Substitutions in a minibinder against cytidine deaminase

The target is a cytidine deaminase from a basidiomycete fungus, or possibly one domain of it, and the binder is a helical protein of 88 residues.

Target sequence: MSSSTLTDEESKVLIAGALKARDAAYCPYSDFRVGACLLADTGVFFMGCNVENASYGGTICAERTAVVKAVSEGARRFRAIAVATDLNEACSPCGLCRQVLREFMPQEAPILLVIPAHADAQGQAVEVQTISSSMAALLPMSFGPEHLDKPRNAPSVTTG

Starting binder: NFREEMEKQADILRRETEGYDAEFAVDMFKAYFRNMVELLKAAKEGDEEAKLKAEMFKALAPVLIEILFKKDPEKGKEALKEFIKALQ

The predicted pose of the binder on its target:
């Protein structure tokens, strides 16, 4: 099976994990919960939630929380991530989170944007939905670790 | 080497799943086993990448079964039966 293809069972766990992770959010400044669930290439799932700070630049998004927890445990490669918020629409990772994910995920890796169950404009119940995107779609032409491993031009010796 | 890497991965599984409730652990196991079965099938068809991944999943499946037994013995028994069946 391709590393970019999720089974229905994997998608179910990612979605449920992202929604569950929101319950742990520390977001007193925004009241905006975000949860994330990462799938490692070993089959292990890592959940994370947003952790806000009074100094807003110190805030850590749910995606980064999940990544740093997983990396601290020794995981290095991730096949997919799901992200859930309190909005009844898809919400993509922020730019910083996209670059952090790029470090550890292949370009084709699914990024599932979870839309929680809600009522639509007509009052009809809408079940949990997802929009599937990818690392490549969310951060096109991105810089990654492989660029640091490429050969570089030799320095000129004529100017020193 | 493979053995040392699998022992490391087993330790990660035990630590990360300690906080899982039984329902979430069962769902994770189902996702894991579906993937293992598909990798085994691809390996039989000659996919060398799938063969390597299947060996990893086979090595870690007993650890996941152990975890399920601790959380829900009946689900652990079901998982063990499915694992044995998948190897046949």
């Amino acid at each position: 099976m391709s590393s970019s293809t999720l089974t229905d069972e994997e998608s179910k766990v990612l979605i449920a994990g992202a929604l569950k992770a929101r319950d742990a959010a520390y977001c007193p400044y925004s009241d905006f919960r975000v949860g994330a669930c990462l799938l490692a290439d070993t089959g292990v799932f890592f959940m994370g939630c947003n952790v806000e700070n009074a100094s807003y630049g110190g805030t850590i998004c749910a995606e980064r929380t999940a990544v740093v927890k997983a990396v601290s445990e020794g995981a290095r490669r991730f096949r997919a991530i799901a992200v859930a918020t309190d909005l009844n629409e898809a919400c993509s990772p922020c730019g910083l989170c996209r670059q952090v994910l790029r470090e550890f995920m292949p370009q084709e890796a699914p990024i599932l944007l979870v839309i929680p169950a809600h009522a639509d404009a007509q009052g009809q119940a809408v079940e949990v939905q997802t929009i599937s995107s990818s690392m490549a779609a969310l951060l096109p032409m991105s810089f990654g670790p492989e660029h640091l491993d490429k050969p570089r031009n030799a320095p000129s010796v004529t100017t020193g | 080497n493979f053995r040392e890497e699998m022992e490391k991965q087993a330790d990660i599984l035990r630590r990360e799943t300690e906080g899982y409730d039984a329902e979430f652990a069962v769902d994770m196991f189902k996702a894991y086993f579906r993937n293992m079965v598909e990798l085994l099938k691809a390996a039989k068809e000659g996919d060398e990448e799938a063969k390597l991944k299947a060996e990893m999943f086979k090595a870690l499946a007993p650890v996941l079964i152990e975890i399920l037994f601790k959380k829900d013995p009946e689900k652990g028994k079901e998982a063990l039966k499915e694992f044995i069946k998948a190897l046949q």

The site centres on a target strand running from Gly43 to Met47, with Thr42 in the loop just before it. Target helices flank it, one bearing Glu9, Glu10, Lys12, Val13 and Lys20, another Lys69 and Glu73. The starting binder meets this surface mainly with its first two helices. All structures and outcomes here come from computational prediction, and none is confirmed by experiment. Each trial makes substitutions in the best binder so far, called the baseline.

Trial 1. K8E+I12Q ranks far worse than the starting design. In the binder's first helix, Lys8 only grazes target Gly74, while Ile12 rests against target Phe46 and Glu73. The variant cannot be placed reliably on the target. Losing a hydrophobic partner for Phe46 is a plausible cause, but the charge reversal could also contribute.

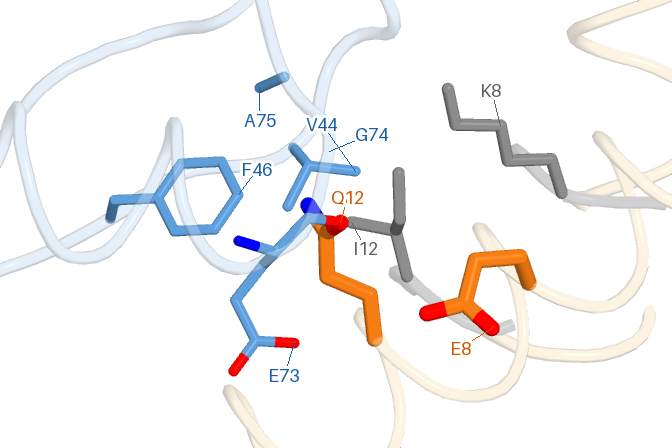
K8E+I12Q near target Val44, Phe46 and Glu73, with old side chains gray, new ones orange and target residues blue. The close-ups each come from a single predicted structure, whose polar contacts are dashed; some don't hold up in repeat predictions, and the text doesn't count them.

Trial 2. Y20V scores above the starting design and becomes the baseline. In a binder loop, Tyr20 lies against target Met47, whereas valine only brushes Met47 and Lys20. Elsewhere, binder Tyr32 gains a hydrogen bond to the backbone of target Thr42. A smaller loop residue may let the neighbouring helix settle more favorably.

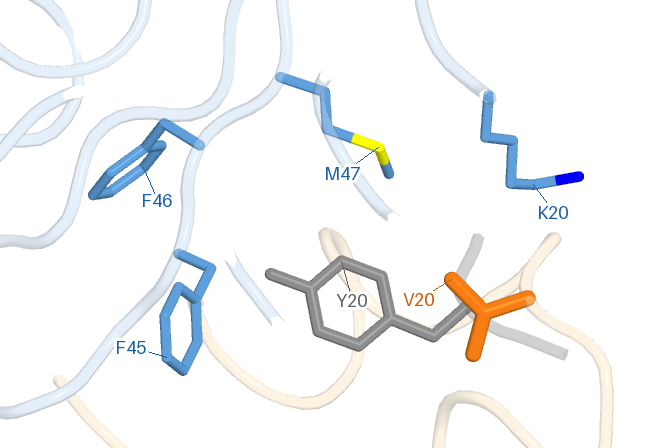
Y20V beside target Lys20, Phe45, Phe46 and Met47.

Trial 3. Q9A is expected to hurt and is dropped. Gln9, in the binder's first helix, contacts target Thr42 and hydrogen bonds to it, while alanine just reaches target Val44. Binder Tyr32 also loses its bond to Thr42. A new bond from binder Glu16 to the backbone of target Met47 apparently does not compensate.

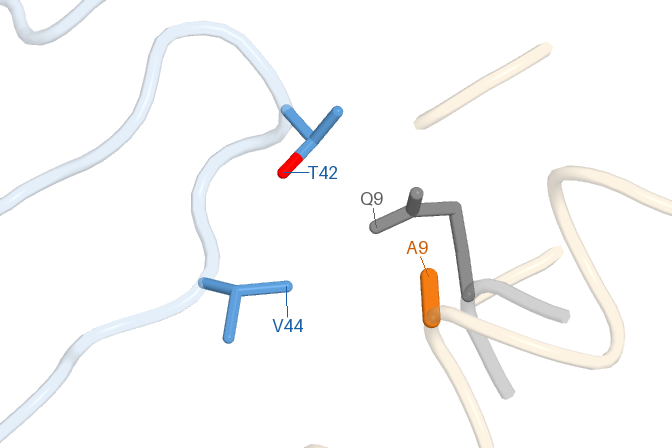
Q9A beside target Thr42 and Val44.

Trial 4. E16L+F57Y ranks level with the baseline, which stays. In the binder's first helix, Leu16 keeps the contact with target Phe46 but sheds both a salt bridge to target Lys69 and a like-charge encounter with target Glu73. In the third helix, tyrosine replaces Phe57's packing against target Thr42 with glancing contacts, and binder Tyr32 loses its hydrogen bond. The substitutions may cancel, or each may matter little.

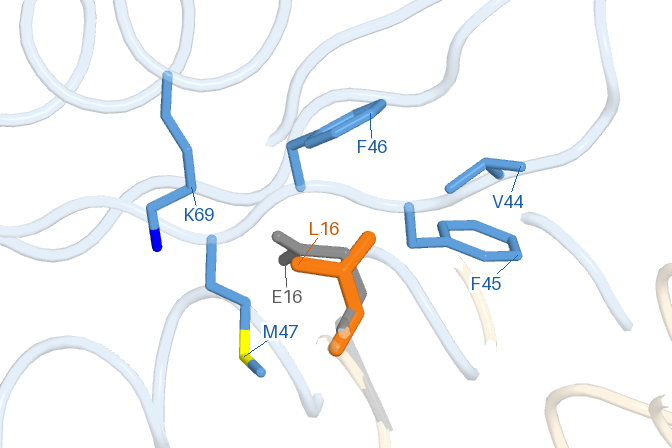
E16L near target Val44, Phe46, Met47 and Lys69.

Trial 5. D27N scores below the baseline and is discarded. In the binder's second helix, asparagine touches target Glu9 and Lys12 but lacks aspartate's salt bridge to that lysine. Binder Tyr32 loses its contacts with target Thr42 and Gly43, and binder Asn35 its hydrogen bond to target Glu10. The cost may come from this wider loosening, with little gained in exchange for the charge.

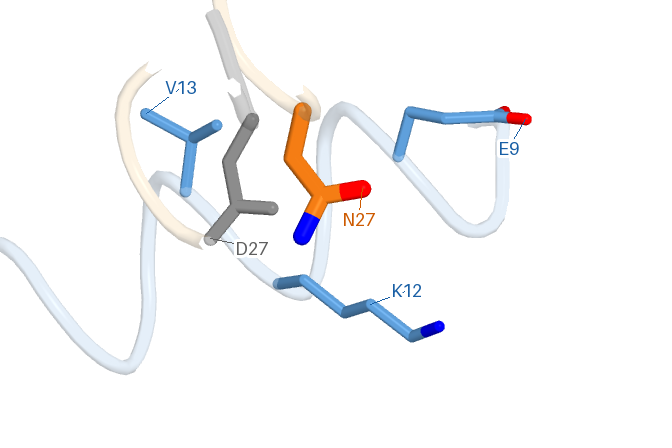
D27N beside target Glu9, Lys12 and Val13.

Trial 6. V20M+F24Y is far less likely to bind, by the model, and is rejected. Phe24, in the binder's second helix, sits against target Val13, Ala16 and Gly17, while binder Val20 makes only light contact. The variant has no dependable placement. A hydroxyl may suit that nonpolar patch poorly, or methionine may crowd the loop; the trial cannot separate the two.

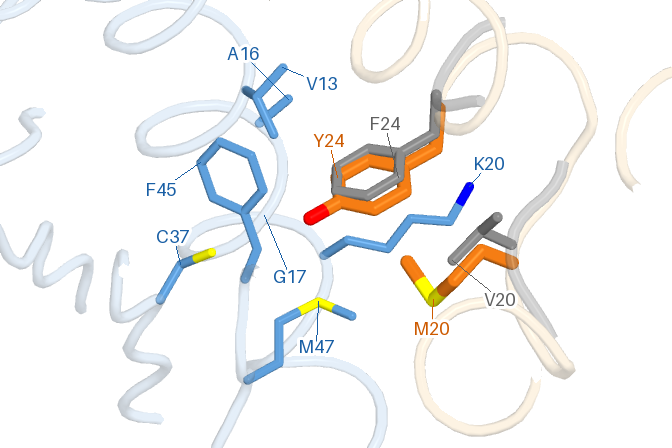
V20M+F24Y near target Val13, Ala16, Gly17, Lys20 and Met47.

Trial 7. E38Q leaves the ranking essentially unchanged and is not kept. Glu38, in the binder's second helix, has no persistent partner, and glutamine merely skims target Thr7. Charge seems to matter little at this edge of the interface.

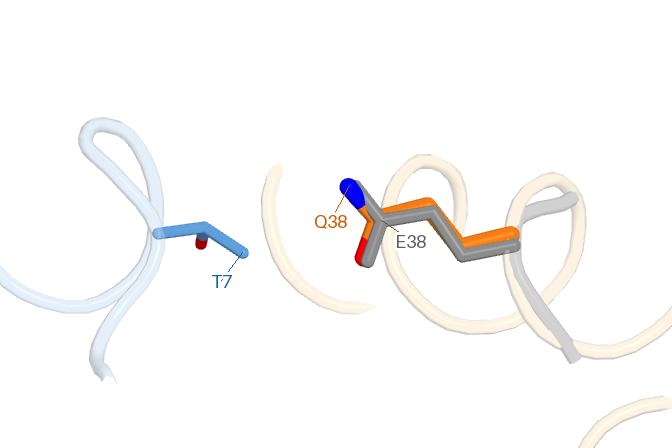
E38Q beside target Thr7.

Trial 8. K53I scores far below the baseline and is dropped. Lys53, in the binder's third helix, makes no lasting contact with the target, yet with isoleucine the model finds no convincing complex. The contacts do not explain this result.

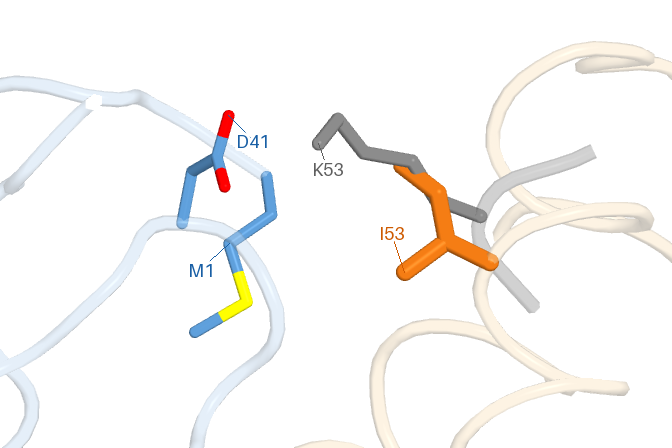
K53I with target Met1 and Asp41.

Trial 9. I12N ranks worse, so isoleucine stays. Asparagine still meets target Phe46 but no longer Glu73. Binder Glu16 and Tyr32 pick up contacts along the target strand, while the Tyr32 hydrogen bond and the salt bridge from binder Asp27 to target Lys12 disappear. In line with the first trial, a polar amide seems a poorer partner for the aromatic ring than a branched hydrocarbon.

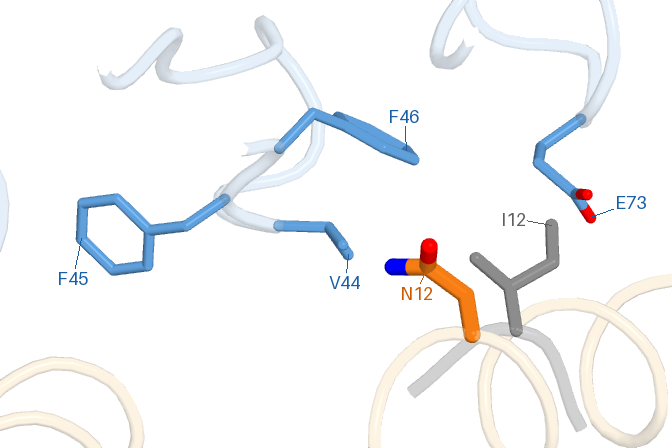
I12N near target Val44, Phe45, Phe46 and Glu73.

Trial 10. E16Q is expected to help and is carried forward. Binder Glu16 pairs with target Lys69 but also lies close to the negative target Glu73. Glutamine gives up the salt bridge, retains target Phe46 and adds contact with target Val44. Relief of repulsion and the extra packing probably outweigh the lost pair, so a salt bridge is best judged together with the charges around it.

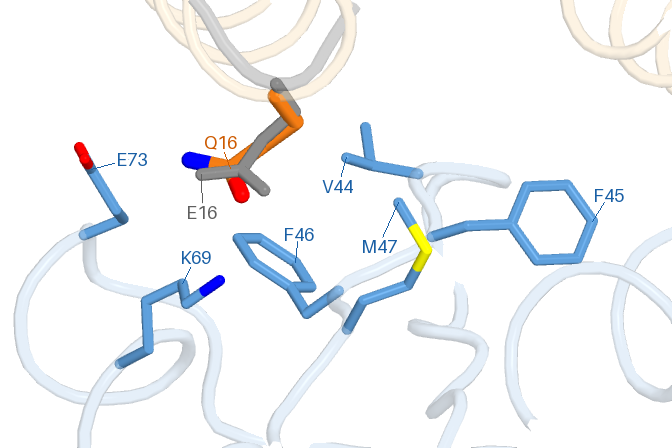
E16Q near target Val44, Phe46, Lys69 and Glu73.

Trial 11. Y32E ranks far worse and is set aside. Tyr32, in the binder's second helix, lies over target Gly43 and hydrogen bonds to the backbone of target Thr42. With glutamate, the binder's position becomes uncertain. A likely difficulty is a negative charge partly shielded from water beside backbone carbonyls and nonpolar side chains.

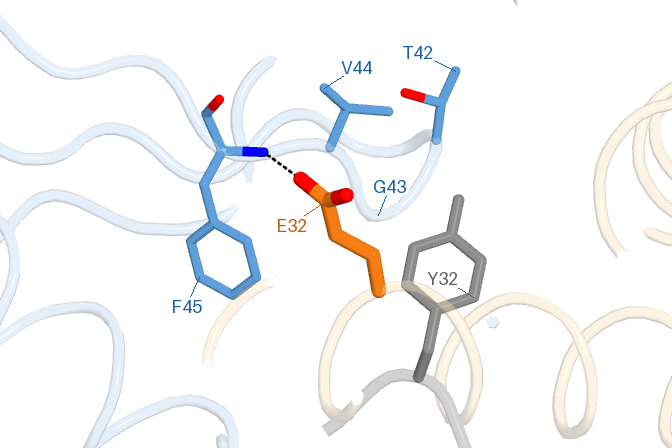
Y32E beside target Thr42, Gly43, Val44 and Phe45.

Trial 12. D27L scores far above the baseline and replaces it. Leucine still lies against target Lys12, though the salt bridge is gone. Binder Asp21 gains a salt bridge to target Lys20, and binder Tyr32 moves its backbone hydrogen bond from target Thr42 to Gly43. Since asparagine also removed the charge and ranked worse, the benefit plausibly comes from leucine's fit to the hydrocarbon stem of the lysine, along with these adjustments.

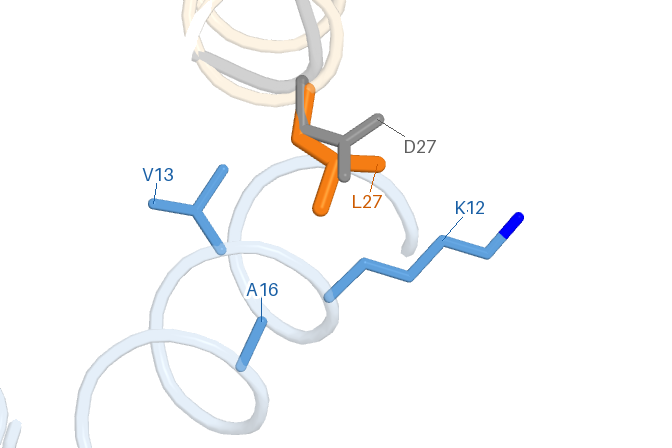
D27L beside target Lys12, Val13 and Ala16.

Trial 13. F57H makes the design much less likely to bind, by the model, and is rejected. Binder Phe57 presses on target Gly43, whereas histidine only grazes target Asp41, Thr42 and Gly43. Binder Gln16 loses contact with target Val44, and binder Tyr32 loses its hydrogen bond. The smaller, more polar ring may support this region less well.

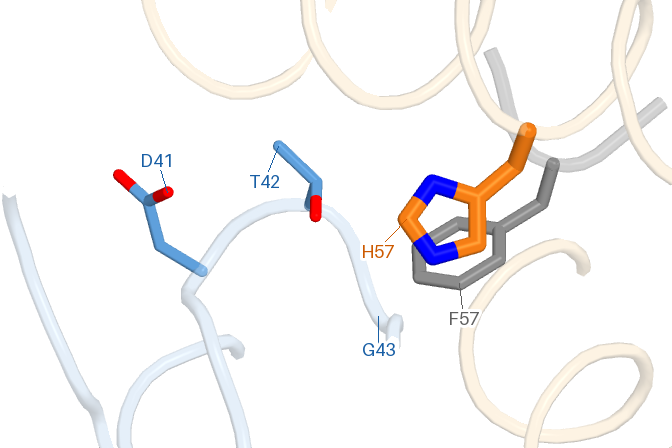
F57H near target Asp41, Thr42 and Gly43.

Trial 14. M28I+Y32H ranks better, and both substitutions enter the baseline. In the binder's second helix, Ile28 keeps methionine's contact with target Val13, while His32 gives up tyrosine's hold on target Gly43 and finds no regular partner. Binder Ala31 now reaches target Phe45, and binder Met56 leaves target Thr42. The helix may sit more snugly, though neither substitution can be credited alone. Tyrosine's hydrogen bond is evidently dispensable in this pairing.

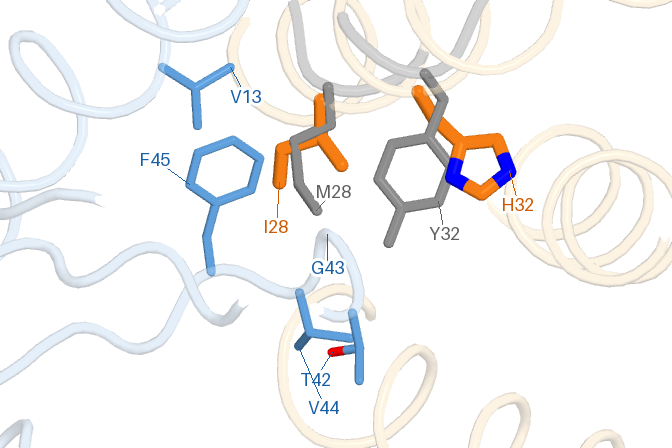
M28I+Y32H near target Val13, Thr42, Gly43 and Phe45.

Trial 15. L27M+E38D scores about even with the baseline and is not adopted. Binder Met27 extends beyond target Lys12 to Val13 and Ala16, and binder Ile28 gains target Phe45. Binder Asp38, like the glutamate it replaces, hardly reaches target Thr7. Additional contacts need not improve a prediction.

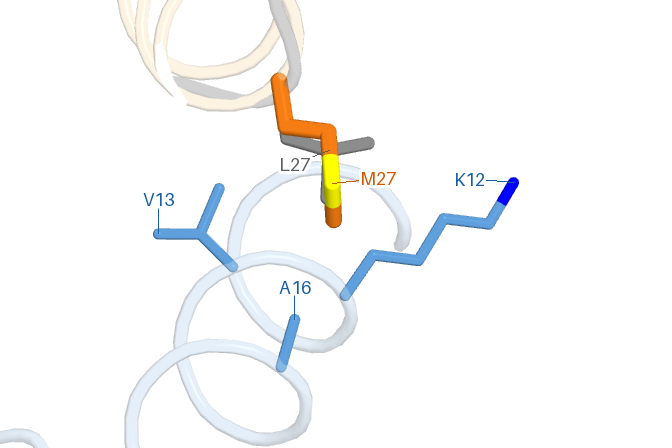
L27M beside target Lys12, Val13 and Ala16.

Trial 16. E74A is expected neither to help nor to hurt, and the baseline stands. Neither side chain engages the target from this spot in the binder's fourth helix, which fits the neutral result.

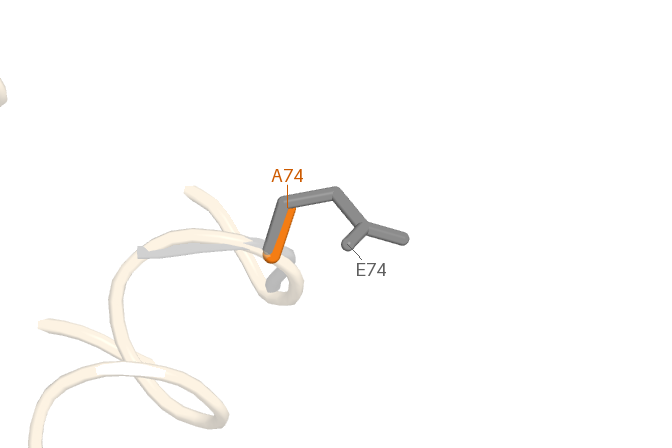
E74A, with no target residue near enough to be drawn.

Trial 17. K30M+E49F ranks far worse and is discarded. Binder position 30, in the second helix, only brushes target Glu9 before and after, and position 49, in the third, never has a stable target partner. Yet binder Ile12 loses target Phe46 and Glu73, and binder Gln16 trades Phe46 for a hydrogen bond to the backbone of target Phe45. An indirect shift of the first helix may be responsible, caused by either substitution or both.

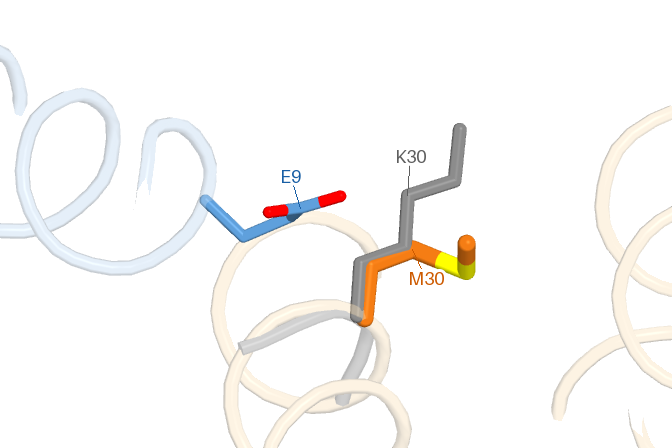
K30M beside target Glu9.

The best design is that of trial 14, combining E16Q+Y20V+D27L+M28I+Y32H. It ranks far better than the start, and its interface is predicted with confidence.

Final binder: NFREEMEKQADILRRQTEGVDAEFAVLIFKAHFRNMVELLKAAKEGDEEAKLKAEMFKALAPVLIEILFKKDPEKGKEALKEFIKALQ

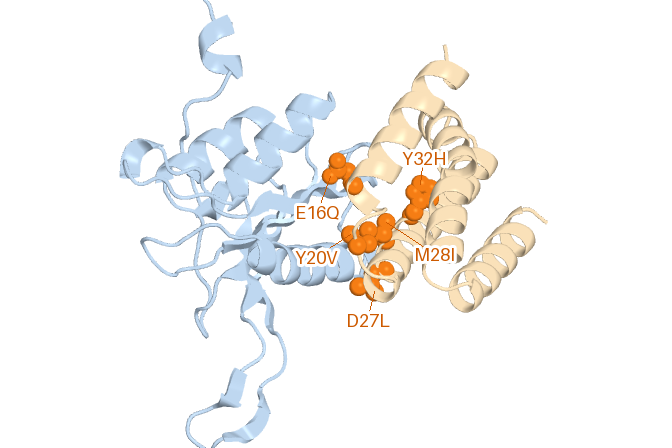
The final complex, with the target pale blue, the binder pale orange and side chains that differ from the start as orange spheres.

The predictions favor a binder that covers two largely nonpolar patches. Against target Val44 and Phe46, they prefer hydrophobic Ile12 and neutral Gln16 from the binder's first helix. Along the target helix from Lys12 to Lys20, the binder's second helix supplies aromatic Phe24 and aliphatic Leu27 and Ile28, with small Ala31 reaching target Phe45. Valine is preferred to tyrosine at binder position 20, and phenylalanine to histidine at 57.

Polar contacts surround this core in the model: binder Arg15, Asp21 and Arg34 pair with target Glu73, Lys20 and Glu9 respectively, binder Asn35 hydrogen bonds to target Glu10, and binder Gln9 meets target Thr42. On the binder, the predictions disfavor acidic residues at 16 and 27 despite their salt bridges, as well as glutamate at 32, asparagine at 12 or 27, and alanine at 9. They also suggest caution in swapping charged residues outside the core for hydrophobic ones, as at binder Lys53, even where no contact seems at stake.